# Fitting a nanobody to a LytR C-terminal domain

The site on this target, a LytR C-terminal domain-containing protein from Ignavibacteria, mixes nonpolar side chains with charges and hydroxyl groups. A binder has to cover the nonpolar surface while leaving each polar group a partner or access to water.

Target sequence: MSYNLYSKLLPFNSGNKEIISTNSPTTKIQVEVLNGCGVSGIANRLTDFLREKSFDVVNMGNYRSFEIDNSIVIDRSGKLIYAQVIADSIGLNRSNIIQQINKEYLLDVTIILGNDYSQLVPLKKRS

Starting nanobody (VHH): QVQLQESGGGLVQAGGSLRLSCKASGITSSINIMTWYRQAPGKERELVALILRDGIAATVDSVKGRFTISRDNVQNTVYLEMNNLKPEDTAVYYCNAGDSRRGVEYWGQGTQVTVSS

Predicted structure:
């Protein structure tokens, strides 16, 4: 149940008060990772990296096309700085961030991996 | 438990500078993402900047080039250096720490920044 964000912004005068929420948006940056290049396992590899950095990958899947040339980071929630730190963390230029706000997605950032995936920091290594 | 203590706020002329500090104490081992928010009177609390433990950081466009977030992992302290302050920067500034392992967050009590025109 999505209790409105309002209750998380209401701790007036109680700065030491612990806000108990198992799924608070402010404690986790919620991410979706989509394979847009058709390389098997690539979304899983990125997901492992993101989880190590405390990002909350809530969905993995295939993009509707495997013809994406350049990886894209999409700001879904309007919190652009989340997309910016994700782009920096994976070594993607911030110019590859686009904003397509849709709060019904209930996530902050979508990453679409393109054919340039091997230039991204966590995916450069051969193993 | 994690406790956050903000300091460094105050009254400053437009064009001036302040440095806010947020010291984290307690069990901080699972804290990676730390964030500055601000809330002006009558407005919603808004993100200002965030920083990861490894130093990757970002600031919102409205303060880009004027505010810099940094952290000292030895002192468990996050800083917000605010330059070229404007009256619209007047707000209570709050530090936030997310504990991703427990799914909870911690807030400081806030520090007032007032920028006179």
């Amino acid at each position: 149940m999505s209790y409105n964000l309002y209750s998380k912004l209401l701790p007036f005068n109680s700065g030491n008060k612990e806000i108990i929420s198992t799924n608070s948006p402010t404690t986790k940056i919620q991410v979706e990772v989509l394979n847009g290049c058709g390389v098997s396992g690539i979304a899983n590899r990125l997901t492992d990296f993101l989880r190590e950095k405390s990002f909350d990958v809530v969905n993995m899947g295939n993009y509707r096309s495997f013809e994406i040339d350049n990886s894209i980071v999409i700001d879904r929630s309007g919190k652009l700085i989340y997309a910016q730190v994700i782009a920096d963390s994976i070594g993607l230029n911030r110019s590859n961030i686009i904003q397509q706000i849709n709060k019904e997605y209930l996530l902050d950032v979508t990453i679409i991996l393109g054919n340039d995936y091997s230039q991204l920091v966590p995916l450069k290594k051969r193993s | 438990q994690v406790q956050l203590q903000e300091s460094g706020g105050g009254l400053v002329q437009a064009g001036g500078s302040l440095r806010l500090s947020c010291k984290a104490s307690g069990i901080t081992s699972s804290i990676n993402i730390m964030t500055w928010y601000r809330q002006a009177p009558g407005k919603e609390r808004e993100l200002v900047a965030l920083i990861l433990r490894d130093g990757i950081a970002a600031t919102v466009d409205s303060v880009k080039g004027r505010f810099t977030i940094s952290r000292d992992n030895v002192q468990n302290t996050v800083y917000l250096e605010m330059n070229n302050l404007k009256p619209e920067d007047t707000a209570v500034y709050y530090c936030n720490a997310g504990d991703s392992r427990r799914g909870v967050e911690y807030w400081g009590q806030g520090t007032q920044v007032t920028v006179s025109s």

Every verdict on binding comes from a computed score of a predicted structure, and nothing is measured. Numbering is sequential along each chain and follows no antibody scheme. Each mutant is built from, and compared with, the template, meaning the best design so far.

## 1. I56Q

The CDR2 mutation I56Q is predicted to be severely damaging. In the template, Ile56 lies against Val85, Asp88 and Ser89 on a target helix, but the mutant cannot be placed reliably. Although two of those neighbors are polar, the position seems to need isoleucine's hydrocarbon surface more than an amide.

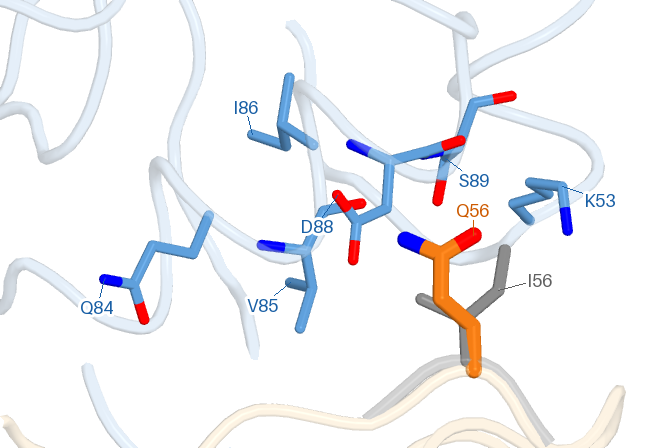
I56Q overlaid on the template's pose, with the old side chain gray, the new one orange, and target residues including Val85, Asp88 and Ser89 blue. Only one of the repeated predictions is pictured each time, with dashes for its possible hydrogen bonds; only those that persist from model to model count as bonds in the text.

## 2. L52Y and G103Q

Together, L52Y in CDR2 and G103Q in CDR3 underperform badly in silico. Leu52 rests on target Phe55, while Gly103 only grazes target Lys28. Both mutations add bulk, and crowding is plausible, but without a dependable model neither can be singled out.

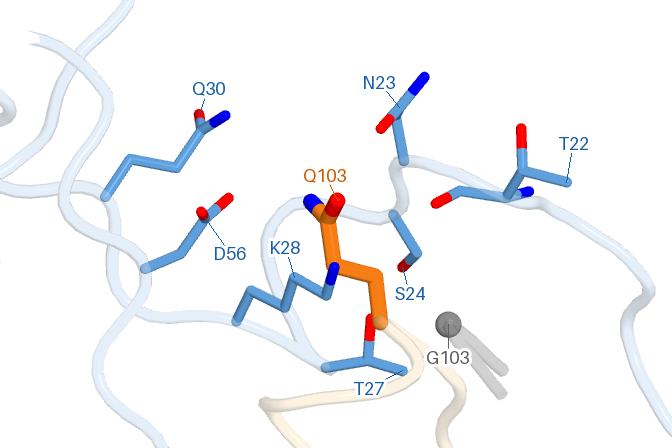
G103Q overlaid on the template's pose, near target Asn23, Thr27 and Lys28.

## 3. L52F, D54P and Y106F

The combination of L52F, D54P and Y106F is far inferior by the score, and its pose is uncertain. Phenylalanine enlarges the residue facing target Phe55. Proline removes the carboxylate that Asp54 uses in a salt bridge to target Lys53, and also constrains the CDR2 backbone. Tyr106 in CDR3 has no stable target contact, so the CDR2 mutations are the likelier causes.

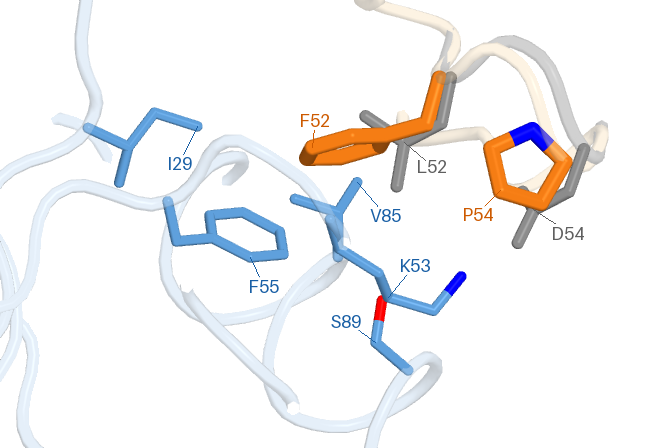
L52F and D54P overlaid on the template's pose, near target Lys53 and Phe55.

## 4. D54N and S100L

Pairing D54N with S100L is computed to be strongly unfavorable. Asparagine keeps aspartate's shape but lacks the charge that complements target Lys53. In CDR3, leucine lacks the hydroxyl of Ser100, a hydrogen-bond partner of target Ser54. No convincing pose emerges, and this mutant cannot separate the two effects.

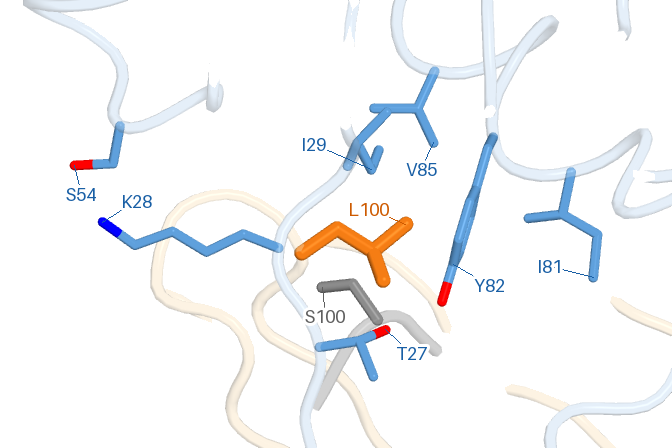
S100L, with target residues including Thr27, Lys28 and Ser54.

## 5. L50A and Y106D

L50A with Y106D is predicted to be highly damaging. Leu50 in CDR2 covers a nonpolar patch formed by target Ile81, Tyr82 and Val85, which alanine is probably too short to fill. The mutant has no trustworthy pose, however, and the new charge at position 106 may also contribute.

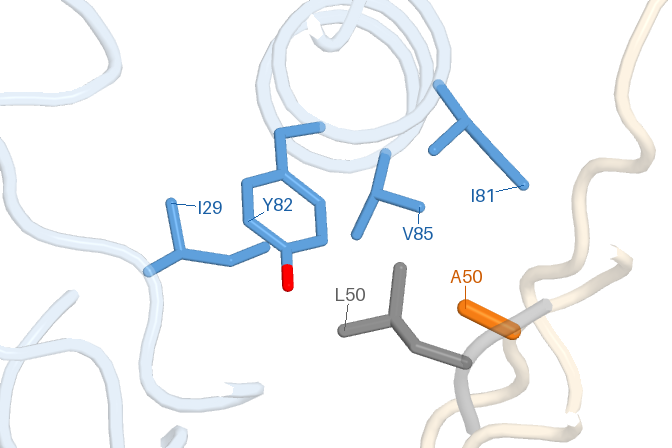
L50A, with target Ile29, Ile81, Tyr82 and Val85.

## 6. D54N and I56V

The mutant carrying D54N and I56V underperforms in silico and adopts a different pose. Asn54 finds no lasting partner in place of target Lys53. Val56, one carbon smaller than isoleucine, leaves target Val85, Asp88 and Ser89 and merely brushes target Leu80 and Gln99. Two CDR2 anchors are lost together, so their shares of the cost are unknown.

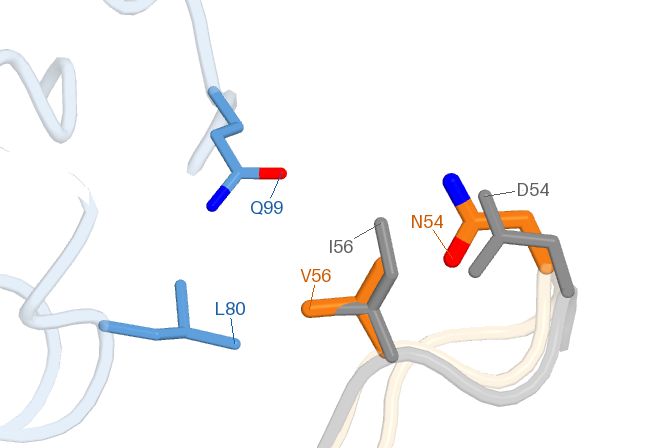
I56V and D54N near target Leu80 and Gln99, with the template overlaid on the new pose.

## 7. A57G and V104T

A57G in CDR2, combined with V104T in CDR3, is computed to be favorable. The backbone of Ala57 hydrogen-bonds to target Arg94, whereas Gly57 only skims target Val85, Asp88 and Arg94. Position 104 has no persistent contact before or after. As the pose shifts, binder Asn32 also loses its hydrogen bond to the backbone of target Lys53. The contacts do not explain the gain. Both mutations enter the template.

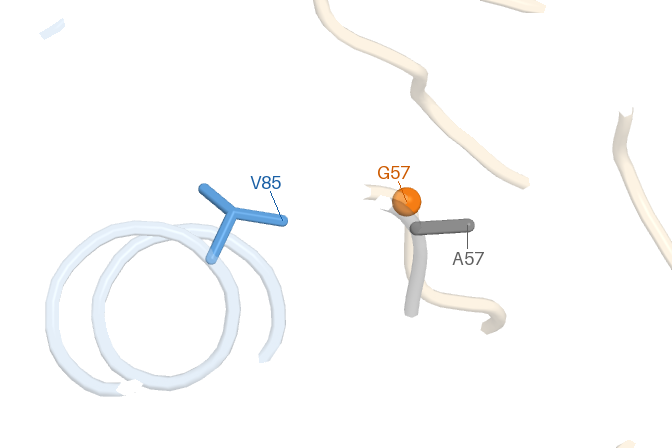
A57G beside target Val85.

## 8. D54A

On its own, D54A is far inferior by the score. The salt bridge to target Lys53 disappears, and alanine makes no steady contact in its place. In the shifted pose, binder Asn32 regains its hydrogen bond, Ile33 moves from target Ser54 to target Ile29, and Ser100 stops packing against target Ser54. This single mutation suggests that the carboxylate matters, consistent with the earlier proline and asparagine mutants.

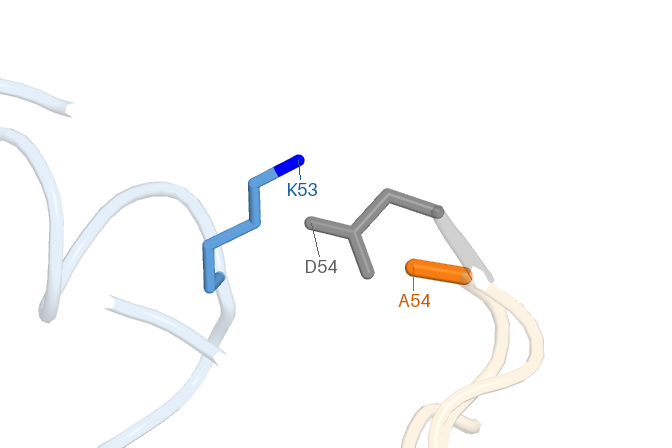
D54A beside target Lys53.

## 9. L50I

L50I is predicted to be advantageous. Isoleucine meets the same target residues as leucine, Ile81, Tyr82 and Val85, while the pose adjusts and framework Val60 comes to rest on target Ile81. The two side chains are isomers, so the benefit probably comes from shape: branching nearer the backbone may seat the binder better on this patch. Ile50 is carried forward.

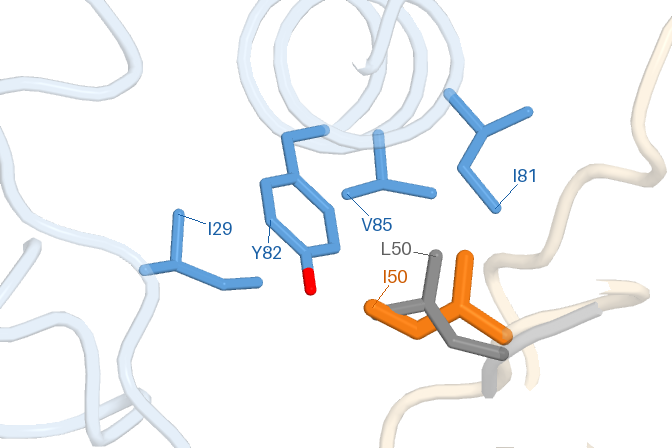
L50I, with target Ile29, Ile81, Tyr82 and Val85.

## 10. G98L

In CDR3, G98L is computed to be strongly unfavorable. Gly98 hydrogen-bonds through its backbone to target Thr27, and the mutant yields no reliable complex. A bulky side chain may disturb the loop in this sequence context, though no modelled contact confirms that.

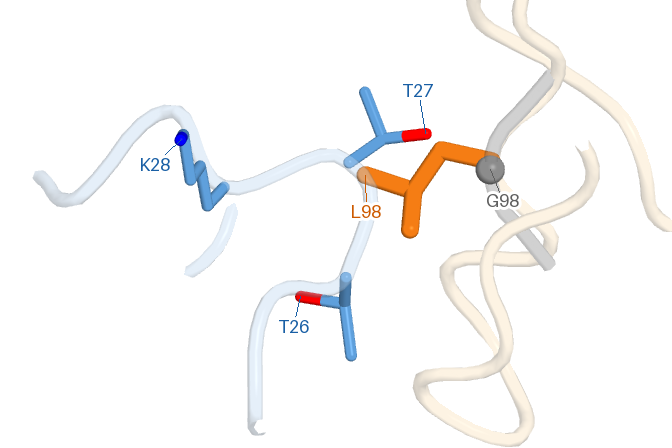
G98L overlaid on the template's pose, near target Thr26, Thr27 and Lys28.

## 11. I50K and D54S

With I50K and D54S, the nanobody underperforms in silico by a wide margin, and its placement is unresolved. Lysine brings a charge to the nonpolar patch of target Ile81, Tyr82 and Val85, where shedding water would be costly. Serine cannot form the salt bridge to target Lys53. Either mutation could account for the loss.

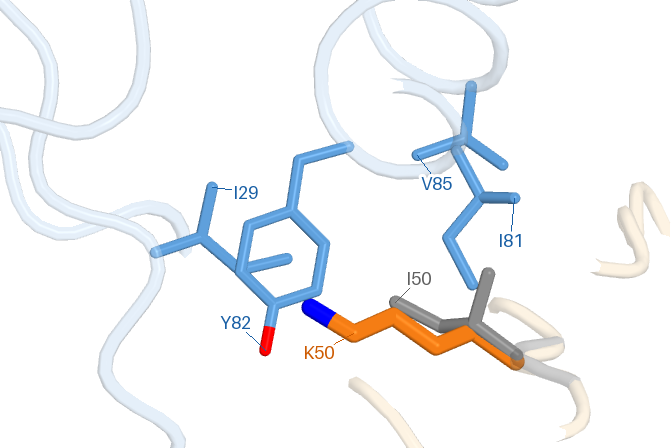
I50K overlaid on the template's pose, near target Ile81, Tyr82 and Val85.

## 12. S100L

S100L alone is predicted to be tolerated, ranking about level with the template. The pose shifts, and the hydrogen bond to target Ser54 gives way to packing against target Lys28, Ser54 and Asp56, apparently an even trade. This points to D54N as the main liability in mutant 4, although that mutant had an earlier template. Ser100 is retained.

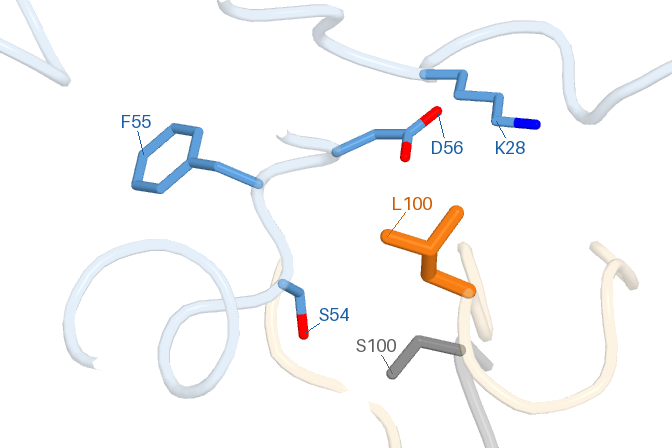
S100L near target Lys28, Ser54 and Asp56, with the template overlaid on the new pose.

## 13. G57D and A58P

The adjacent CDR2 mutations G57D and A58P are predicted to be very damaging. In the template, Gly57 lightly touches target Val85, Asp88 and Arg94, and Ala58 sits against target Ile81. Aspartate might be repelled by target Asp88, and proline might distort the backbone, but no credible pose is available to decide.

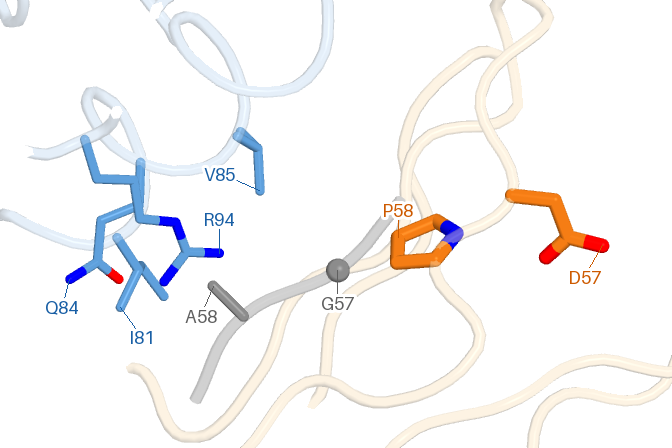
G57D and A58P overlaid on the template's pose, near target Ile81, Gln84, Val85 and Arg94.

## 14. G57Y and G98D

G57Y with G98D outperforms the template in silico. Tyr57 restores the backbone hydrogen bond to target Arg94, which alanine also makes and which therefore needs no aromatic ring. Asp98 trades glycine's bond to target Thr27 for a salt bridge with target Lys28.

The pose shifts as well. Binder Asn32 leaves target Ser54 and bonds again to the target's Lys53 backbone, Leu52 moves from target Phe55 to Val85, and Glu105 exchanges packing on target Thr26 for a hydrogen bond to Thr27. The added polar pairings plausibly help, though neither mutation can be credited alone. Both join the template.

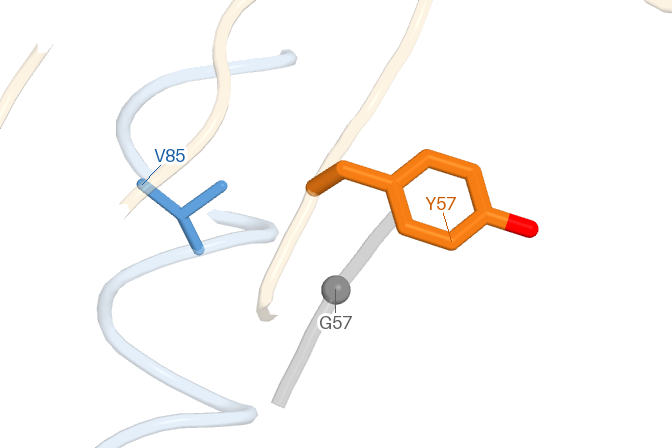
G57Y beside target Val85.

## 15. D98L

By the score, D98L is greatly inferior. It removes the salt bridge to target Lys28 and leaves no well-defined pose. Lost charge may be only part of the reason, since leucine is also unfavorable in mutant 10, where it replaces glycine.

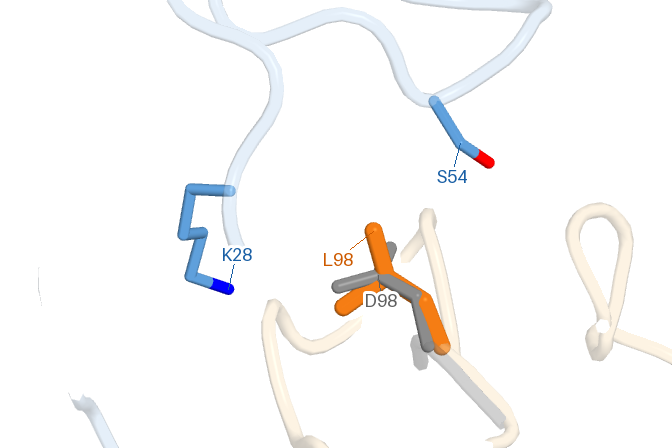
D98L overlaid on the template's pose, near target Lys28 and Ser54.

## 16. D98L, G103K and E105D

The CDR3 combination of D98L, G103K and E105D is superior by the score. Leu98 gives up the salt bridge and makes only glancing contact with target Thr27 and Ser54. Lys103 has no consistent contact, where glycine grazes target Asn23 and Lys28. Asp105 keeps glutamate's hydrogen bond and packing with target Thr27, and in the shifted pose binder Tyr37 and Asn96 also close around that threonine.

The shorter acid may draw the binder nearer, but no mutant isolates it. The effect of Leu98 evidently depends on one or both accompanying mutations. All three are kept.

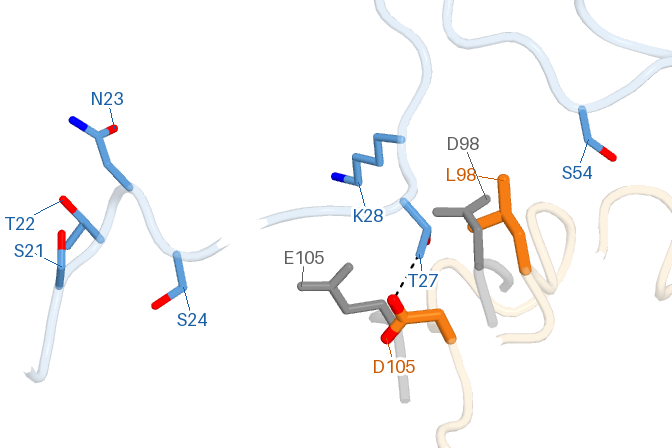
E105D and D98L, with target residues including Thr27, Lys28 and Ser54.

## The final design

Mutant 16 is the best design overall and far outperforms the starting nanobody in silico. Its net mutations are L50I, A57Y, G98L, G103K, V104T and E105D.

Final sequence: QVQLQESGGGLVQAGGSLRLSCKASGITSSINIMTWYRQAPGKERELVAIILRDGIYATVDSVKGRFTISRDNVQNTVYLEMNNLKPEDTAVYYCNALDSRRKTDYWGQGTQVTVSS

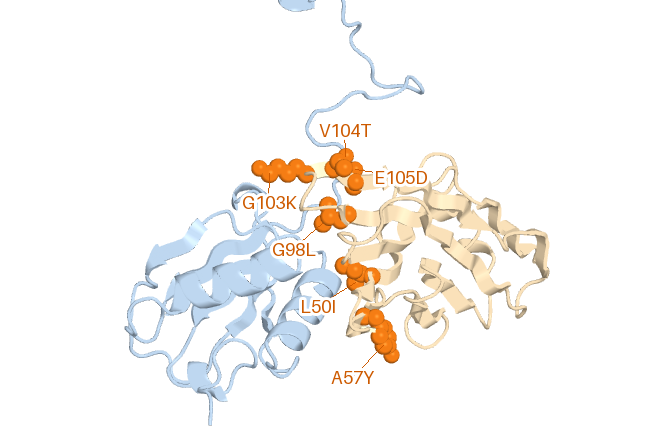
The final complex, with the target pale blue, the binder pale orange, and side chains that differ from the start as orange spheres.

## What this target wants

The predictions favor a nonpolar face over target Ile81, Tyr82 and Val85, supplied by CDR2 residues Ile50, Leu52, Ile56 and Ala58 with framework Leu47 and Val60. Isoleucine is the best residue tried at both 50 and 56. Around this core, they favor Asp54 paired with target Lys53, and the final model adds hydrogen bonds from Asn32 to that lysine's backbone and from the backbone of Tyr57 to target Arg94.

A second cluster surrounds target Thr27, where binder Asp105 provides a hydrogen bond and Tyr37, Asn96 and Trp107 provide packing. Position 100, against target Ser54, accepts serine or leucine.

The predictions argue most directly against removing the charge at 54 or placing a polar amide at 56. Alanine or lysine at 50, aromatic residues at 52, aspartate at 57 and proline at 58 are also suspect, though each appears only in combination. Leucine at 98 is disfavored as a lone mutation and is favored only in the company of Lys103 and Asp105.